# Editing a minibinder against a phage tail assembly chaperone

The starting design was a helical, 68-residue minibinder set against a phage tail assembly chaperone protein from Nitrosomonadales. Every structure and outcome here came from computation, and none from an assay.

Target: MFYSPSTFGFYHPSIHGDNIPVDAVEITIDEHAALLYGQSQGKRIVADQLGRPVLADPLPPTATVMIAAALARINAAYEGAVASMTAGYPEDEVRSWTKQETEAREWLKDPATATPWIDGAVLARGIAKADLVTKIIENANLFAPMHGELTGKRQKLRDQIGALGASPTQQQLDAIRW

Starting design: MSLEEIEKLLEKVEKKDDEKEIRKLATATYEFYLRLEKSDDEDSEEIAKRFFKLYFRVFKVVQRKQRI

Co-folded model of the target and the binder:
């Protein structure tokens, strides 16, 4: 088995014959397998000063890639926290909480207020309207401040990443976390 | 109600379902938030951090025990 530092390729006499580059160096089957294993684990195969294949660490990501990854980590943590808040409710039901709150608060101010969402729900469930309105208001009172805090935390961390400029270090980005 | 009193009430509510106490917890927690929102106290940022950790726990408990 041979490695050519000029082509970055592996060659076998029984397969490639006279087409093996003149700069190729001989390696064992075990050396070849170890290099491929390291490559599969994210290492790079490079030539040393003698033209022999060795493993090297991956090249560092560009600043653009590192910034995108930092933002993705912050957004994922935020999404996880919000999902934890709304666990046990379907997404479409959570989307209706704002409408529920509006109807409930306006109905408390003026009982003549139309409450089509609440009326449909109490009809289907067979429950007292005042009891549902109470629960809607309690949920709204607890949800809005917590959701606002979580969203503000995400926005603050996003702004801190932006303040690092176009060429942050990985260390600077890693210090900005959820 | 103080932050420490809310913590003790939360622990009580976590151990035993009592609709009256769960509602009291929800109300006291929201009222604490309203007072904190109006405060310009120099300690407000640190108190807010402690409070919102507690708030998250309260919200999950109230949601689980008194669903809409």
């Amino acid at each position: 088995m041979f490695y050519s530092p000029s082509t970055f390729g592996f060659y076998h006499p029984s397969i490639h014959g006279d087409n093996i580059p003149v700069d190729a160096v001989e390696i064992t089957i075990d050396e070849h397998a170890a290099l491929l294993y390291g490559q599969s684990q994210g290492k790079r195969i490079v030539a040393d000063q003698l033209g022999r294949p060795v493993l090297a660490d991956p090249l560092p990501p560009t600043a653009t890639v590192m910034i995108a990854a930092a933002l993705a980590r912050i957004n994922a943590a935020y999404e996880g926290a919000v999902a934890s808040m709304t666990a046990g409710y379907p997404e479409d039901e959570v989307r209706s909480w704002t409408k529920q709150e509006t109807e409930a608060r306006e109905w408390l101010k003026d009982p003549a207020t139309a409450t089509p969402w609440i009326d449909g729900a109490v009809l289907a469930r067979g429950i007292a309207k005042a009891d549902l309105v109470t629960k809607i208001i309690e949920n709204a009172n607890l949800f809005a401040p917590m959701h606002g805090e979580l969203t503000g935390k995400r926005q603050k961390l996003r702004d801190q990443i932006g303040a690092l400029g176009a060429s942050p270090t990985q260390q600077q980005l890693d210090a900005i976390r959820w | 109600m103080s932050l420490e009193e809310i913590e003790k009430l939360l622990e009580k509510v976590e151990k035993k379902d009592d609709e009256k106490e769960i509602r009291k917890l929800a109300t006291a927690t929201y009222e604490f938030y309203l007072r904190l929102e109006k405060s310009d106290d120099e300690d407000s940022e640190e108190i807010a951090k402690r409070f919102f950790k507690l708030y998250f726990r309260v919200f999950k408990v109230v949601q689980r025990k008194q669903r809409i």

The binder's third helix laid Phe52, Tyr55, Phe56, Phe59 and Val62 across a largely nonpolar target patch around Met85, Leu142, Pro145 and Met146. Its second helix added Tyr30, Tyr33 and a salt bridge from Arg23 to target Glu138, while its tail reached target Tyr89 and Arg125.

Each mutant was made from the best design so far, called the baseline, and compared with it. Below, residues numbered up to 68 are the binder's, and higher numbers are the target's.

## 1. E45R/F52L

The prediction placed E45R/F52L about level with the baseline, which stayed. Position 45 made no lasting target contact with either charge. Leu52 still touched Glu149 but lost Pro145 and Met146, suggesting that the ring's extra reach mattered little.

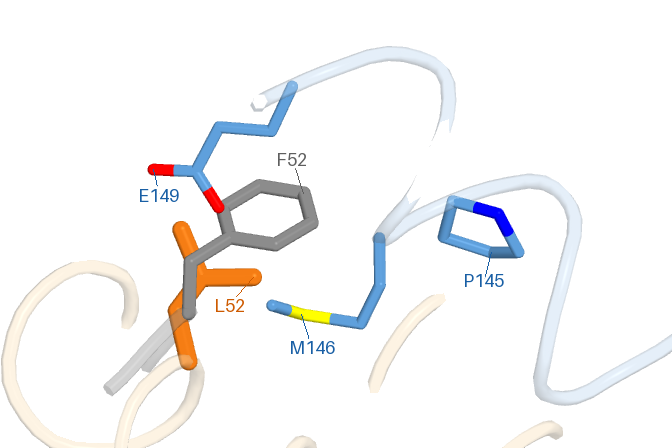
F52L near target Pro145, Met146 and Glu149, with the old side chain gray, the new one orange and target residues blue. These views use one predicted model apiece and draw its polar contacts as dashes; the discussion ignores those that don't recur across predictions.

## 2. F56Y/Q63L

Once F56Y/Q63L was introduced, the modelled interaction strengthened, and this mutant became the baseline. Tyr56 kept Met85 and Met146 and also reached Leu150. Where Gln63 had touched only Tyr89, Leu63 packed against Thr86, Tyr89 and Trp97, and its backbone hydrogen-bonded to Tyr89. Leucine plausibly suited these aromatic neighbours, though either edit could have helped.

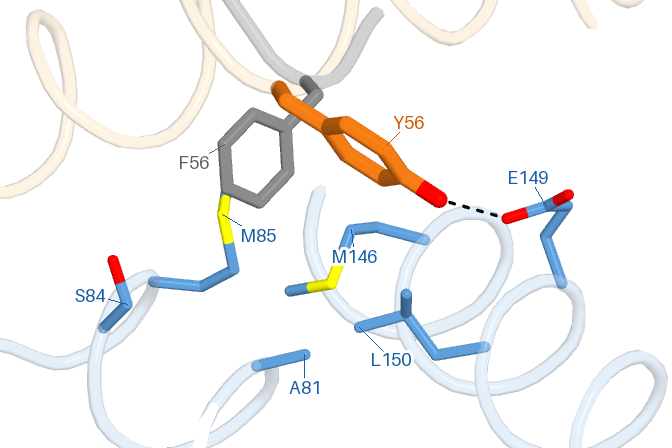
F56Y among target Met85, Met146 and Leu150.

## 3. A26F/V62L

The sequence containing A26F/V62L was predicted to bind more loosely and was dropped. Both positions already touched Leu142, and both grew larger. Phe26 added Glu138, but Tyr30 lost Pro145, perhaps because crowding shifted the second helix.

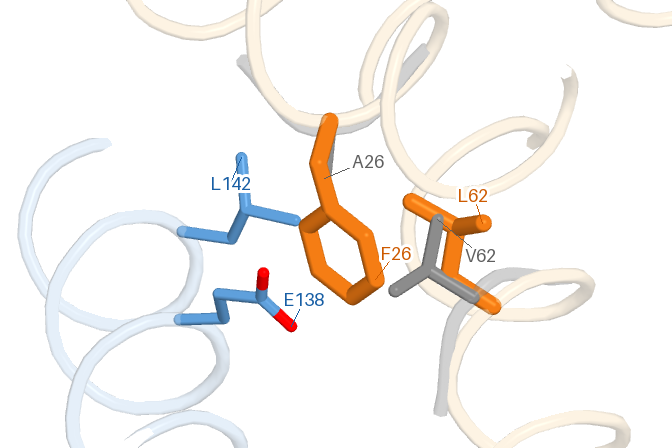
A26F and V62L beside target Glu138 and Leu142.

## 4. Y55H/L63Y

In predicted binding, the Y55H/L63Y variant was impaired, so the baseline stood. Tyr55 had hydrogen-bonded to the Leu142 backbone, and Leu63 had sat against Tyr89 and Trp97. The mutant could not be placed reliably on the target, so contacts could not show which edit was responsible.

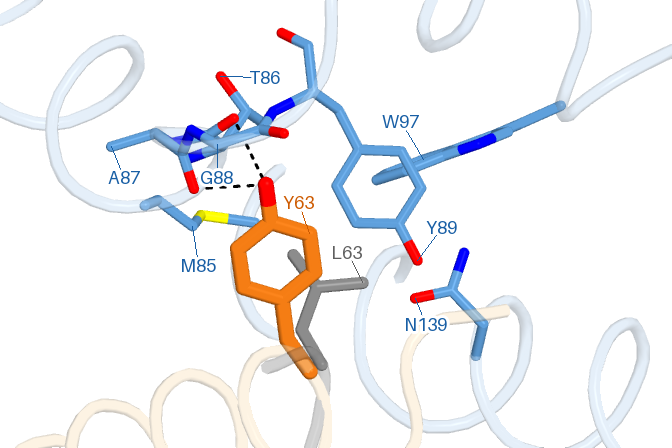
L63Y with target Thr86, Tyr89 and Trp97.

## 5. Y30T/K60N

The Y30T/K60N mutant looked like a step backward in the model and was set aside. It shortened two contacting side chains: Tyr30, which had covered Asn141 and Pro145, and Lys60, which had reached Ser84 and Met85. Lost reach was a possible cause, but this complex was also too uncertain to interpret.

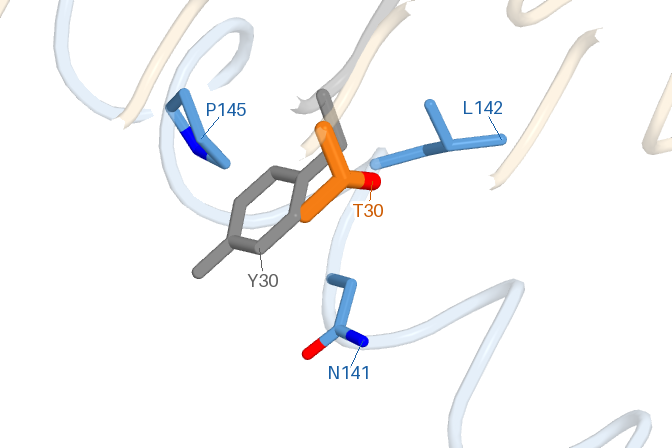
Y30T near target Asn141, Leu142 and Pro145.

## 6. Y33F/Y55H/Q66N

Computation placed Y33F/Y55H/Q66N above the baseline, and all three edits were carried forward. Phe33 stayed against Pro145 without the hydroxyl. The smaller His55 gave up Pro145 but preserved the hydrogen bond to the Leu142 backbone. Asn66 kept glutamine's bond to Glu138, added one to Asn139 and traded a backbone bond with Lys135 for packing.

No edit could be credited alone, but histidine was evidently acceptable at 55, casting suspicion on Tyr63 in mutant 4.

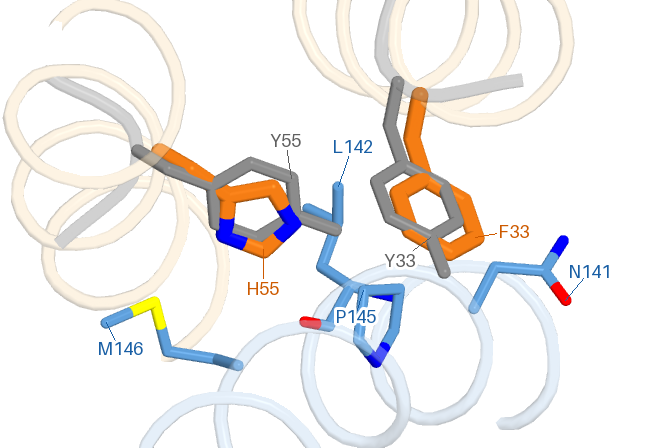
Y55H and Y33F beside target Leu142, Pro145 and Met146.

## 7. N66H/I68N

With N66H/I68N in place, the predicted interaction weakened, and neither edit was kept. His66 held Glu138 but lost Lys135 and Asn139. Ile68 had nestled among Leu132, Lys135, Ile136 and Asn139, whereas Asn68 made only a backbone hydrogen bond to Tyr89. A polar amide probably substituted poorly for that hydrocarbon packing.

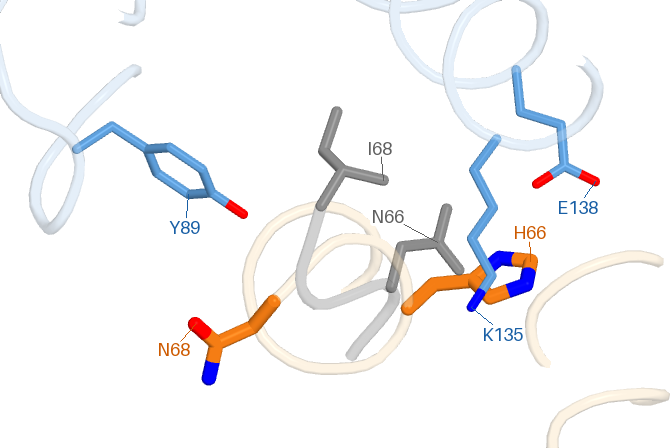
I68N and N66H near target Tyr89, Lys135 and Glu138, with the old binder laid onto the new pose.

## 8. F59M/L63V

The F59M/L63V sequence was expected to bind about as tightly as the baseline, which remained. Flexible, nonpolar Met59 reproduced phenylalanine's contacts with Met85, Leu142 and Phe143. The shorter Val63 lost Trp97, but Ile68 picked it up, possibly compensating.

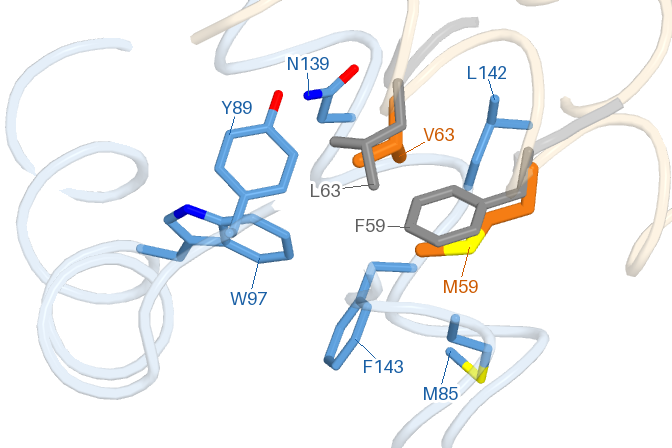
F59M and L63V among target Met85, Tyr89, Trp97 and Leu142.

## 9. Y56H/K60Y

Predicted binding improved with Y56H/K60Y, making it the new baseline. His56 gave up tyrosine's hydrogen bond to Ser84 for one to Glu149 and packed against Met85, Met146 and Leu150. Its compact, polar ring seemed suited to a greasy site bordered by an acid.

Tyr60 lost lysine's bonds to the target backbone but still touched Met85. Meanwhile, the unedited Arg64 gained hydrogen bonds to the backbone of Met85 and Ala87.

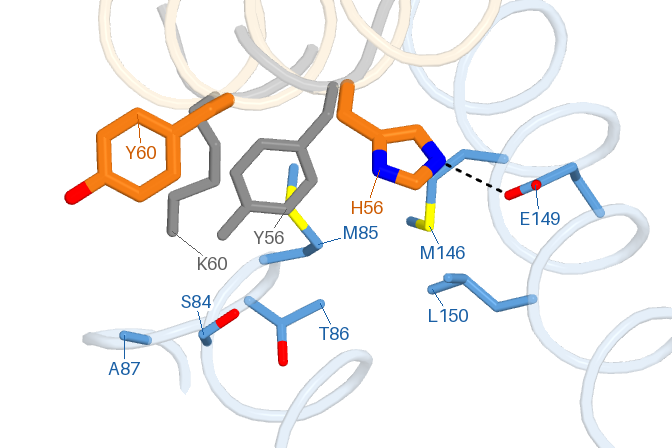
Y56H and K60Y with target Ser84, Met85, Glu149 and Leu150.

## 10. F33M/L63V/R64G

The F33M/L63V/R64G mutant looked like a long step backward in the prediction and was discarded. Met33 retained Pro145, and Val63 exchanged Trp97 for Asn139. Gly64 lost both of arginine's hydrogen bonds, and the His56 bond to Glu149 vanished too. Since Val63 had been tolerated in mutant 8, helix-destabilizing glycine was a likelier culprit, though not an isolated one.

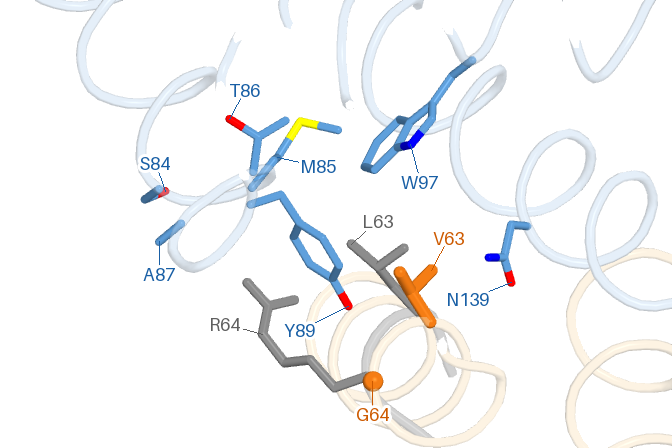
L63V and R64G near target Met85, Ala87, Tyr89 and Trp97.

## 11. H56Y/I68V

The model put H56Y/I68V far below the baseline, which was retained. Tyr56 hydrogen-bonded to Ala81, Ser84 and Met85 but abandoned Glu149 and Leu150. Val68 still touched Lys135 and Asn139, while its backbone bond moved from Tyr89 to Arg125. Extra hydrogen bonds did not guarantee a better result.

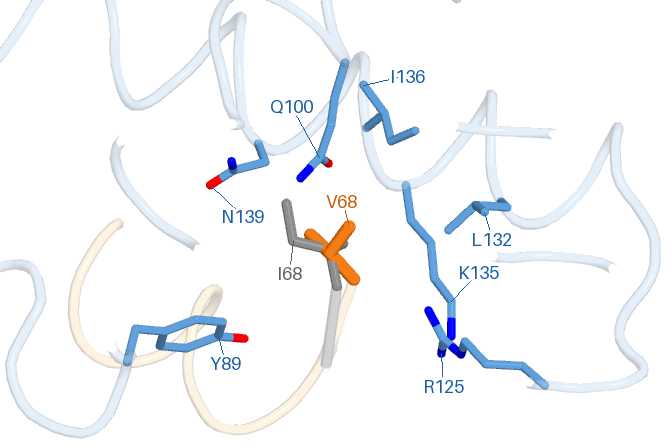
I68V with target Tyr89, Arg125, Lys135 and Asn139.

## 12. D41E/I68V

Introducing D41E/I68V sharply weakened the computed interaction, so the baseline held. Loop position 41 had no stable target contact before or after. Val68, one carbon shorter than isoleucine, only grazed its neighbours, and Arg67 lost its backbone bond to Arg125. This pointed to a loosened tail.

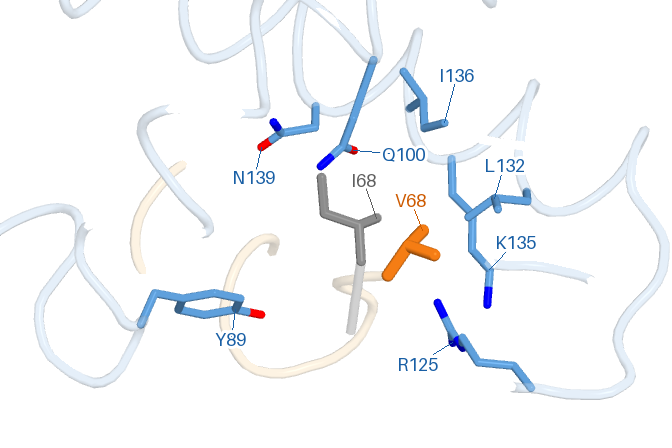
I68V near target Tyr89, Leu132, Lys135 and Ile136.

## 13. Y30W/I68V

The sequence carrying Y30W/I68V was predicted to bind less tightly and was not kept. Trp30 added Pro145 to tyrosine's Asn141 contact. Val68 kept the Tyr89 bond and Lys135, trading Asn139 for Leu132 and Ile136. These contacts did not explain the decline, but every mutant containing Val68 had fared worse.

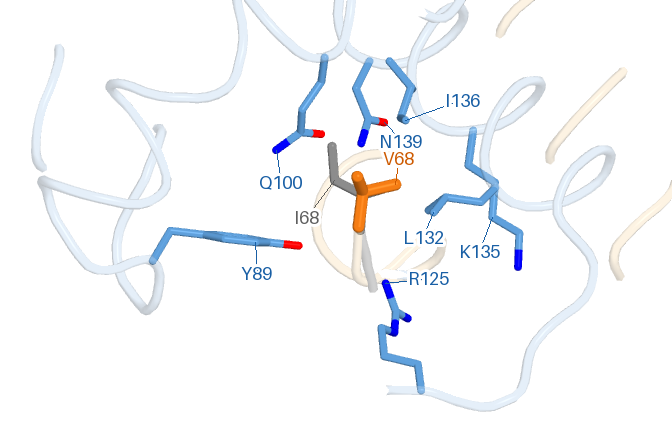
I68V beside target Leu132, Lys135 and Ile136.

## 14. F59L/L63Y/N66Y

Modelled binding was badly impaired in F59L/L63Y/N66Y, leaving the baseline in place. Leu59 lost phenylalanine's contacts with the aromatic Trp97 and Phe143. Tyr63 added Thr86 and Asn139, and Tyr66 added a backbone bond to Tyr89. However, Arg23 and Ala26 no longer packed against Glu138, and His56 left Met85, so the two bulky rings may have displaced the binder.

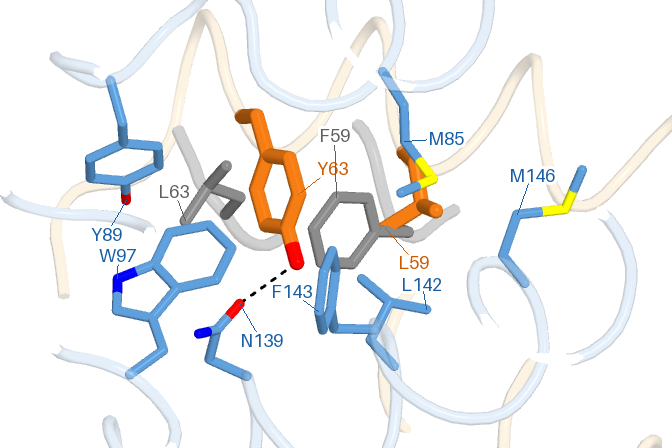
L63Y and F59L among target Tyr89, Trp97, Asn139 and Phe143.

## 15. K20E/H56Y

K20E/H56Y looked like a setback in the prediction and was dropped. Position 20 had no persistent target contact with either residue. Tyr56 again bonded to the Ala81 and Met85 backbone instead of reaching Glu149 and Leu150, and Tyr60 again lost Met85. This supported histidine at 56, although the charge reversal could have contributed.

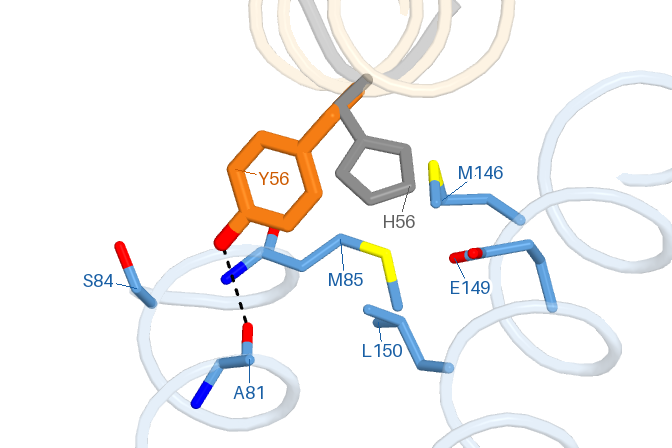
H56Y with target Ala81, Met85, Glu149 and Leu150.

## 16. R23H/H55Y/N66Y

Computation ranked R23H/H55Y/N66Y far beneath the baseline, which stayed. His23 replaced the Glu138 salt bridge with a hydrogen bond. Tyr55 kept histidine's contacts and added a bond to the Asn141 backbone, while Tyr66 still engaged Lys135 and Glu138. The lost charge pair or the bulk at 66 could have been responsible.

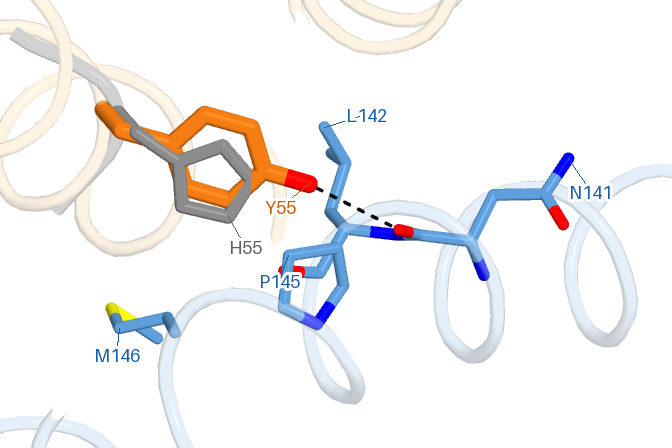
H55Y beside target Asn141, Leu142, Pro145 and Met146.

## 17. F59Y/R64Y

Once F59Y/R64Y was introduced, the predicted interaction weakened, and the baseline was kept. Tyr59 lost Trp97 and brought a hydroxyl into nonpolar surroundings. Tyr64 made no lasting contact, forfeiting arginine's bonds to Met85 and Ala87. Either change could have been costly.

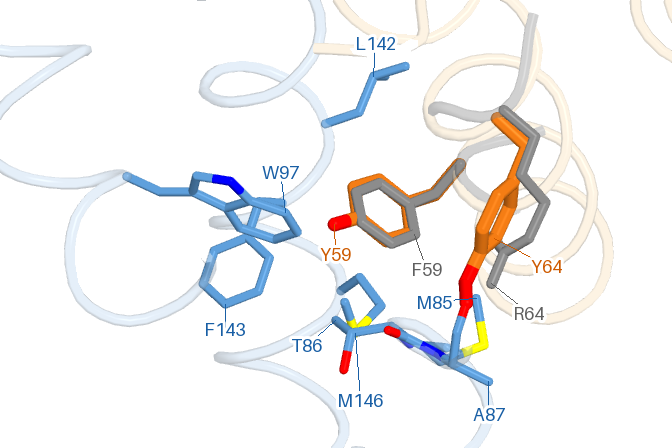
F59Y and R64Y near target Met85, Ala87, Trp97 and Phe143.

## The final design

Mutant 9 was the best overall, carrying Y33F/Y55H/F56H/K60Y/Q63L/Q66N relative to the start. It was predicted to bind far better than the starting design, with a confidently modelled interface.

Final design: MSLEEIEKLLEKVEKKDDEKEIRKLATATYEFFLRLEKSDDEDSEEIAKRFFKLHHRVFYVVLRKNRI

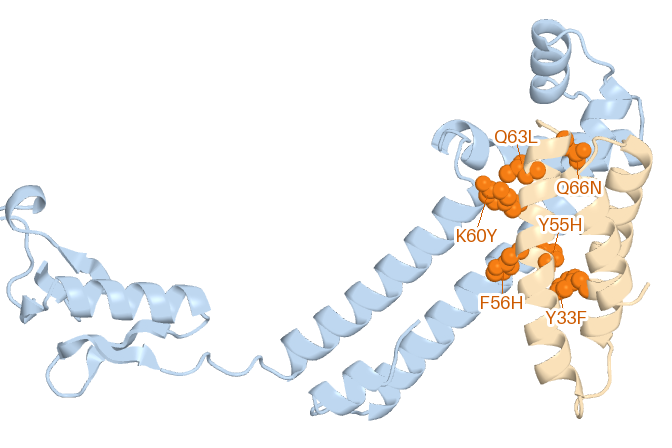
The final complex, with the target pale blue, the binder pale orange and side chains that differ from the start as orange spheres.

## What this target wants

Because the edits came in groups, these preferences are inferences. The predictions favored a nonpolar centre on the binder's third helix: Phe59 against target Met85, Trp97, Leu142 and Phe143, and Leu63 against Tyr89 and Trp97. Methionine at 59 with valine at 63 was tolerated, as was leucine at 52. Beside this centre, they favored compact rings that both pack and hydrogen-bond, with His55 reaching the Leu142 backbone and His56 reaching Glu149.

Around the edge, the favored design used Arg23 and Asn66 to engage target Glu138, Arg64 to bond to the Met85 and Ala87 backbone, and Ile68 to hold the tail against Lys135 and Asn139. Its aromatic Tyr30, Phe33 and Tyr60 covered Asn141, Pro145 and Met85, respectively.

The predictions argued against tyrosine at 63 or 66, enlarging 26 and 62 together, replacing Arg64 with glycine or tyrosine, and shrinking Ile68 or making it polar.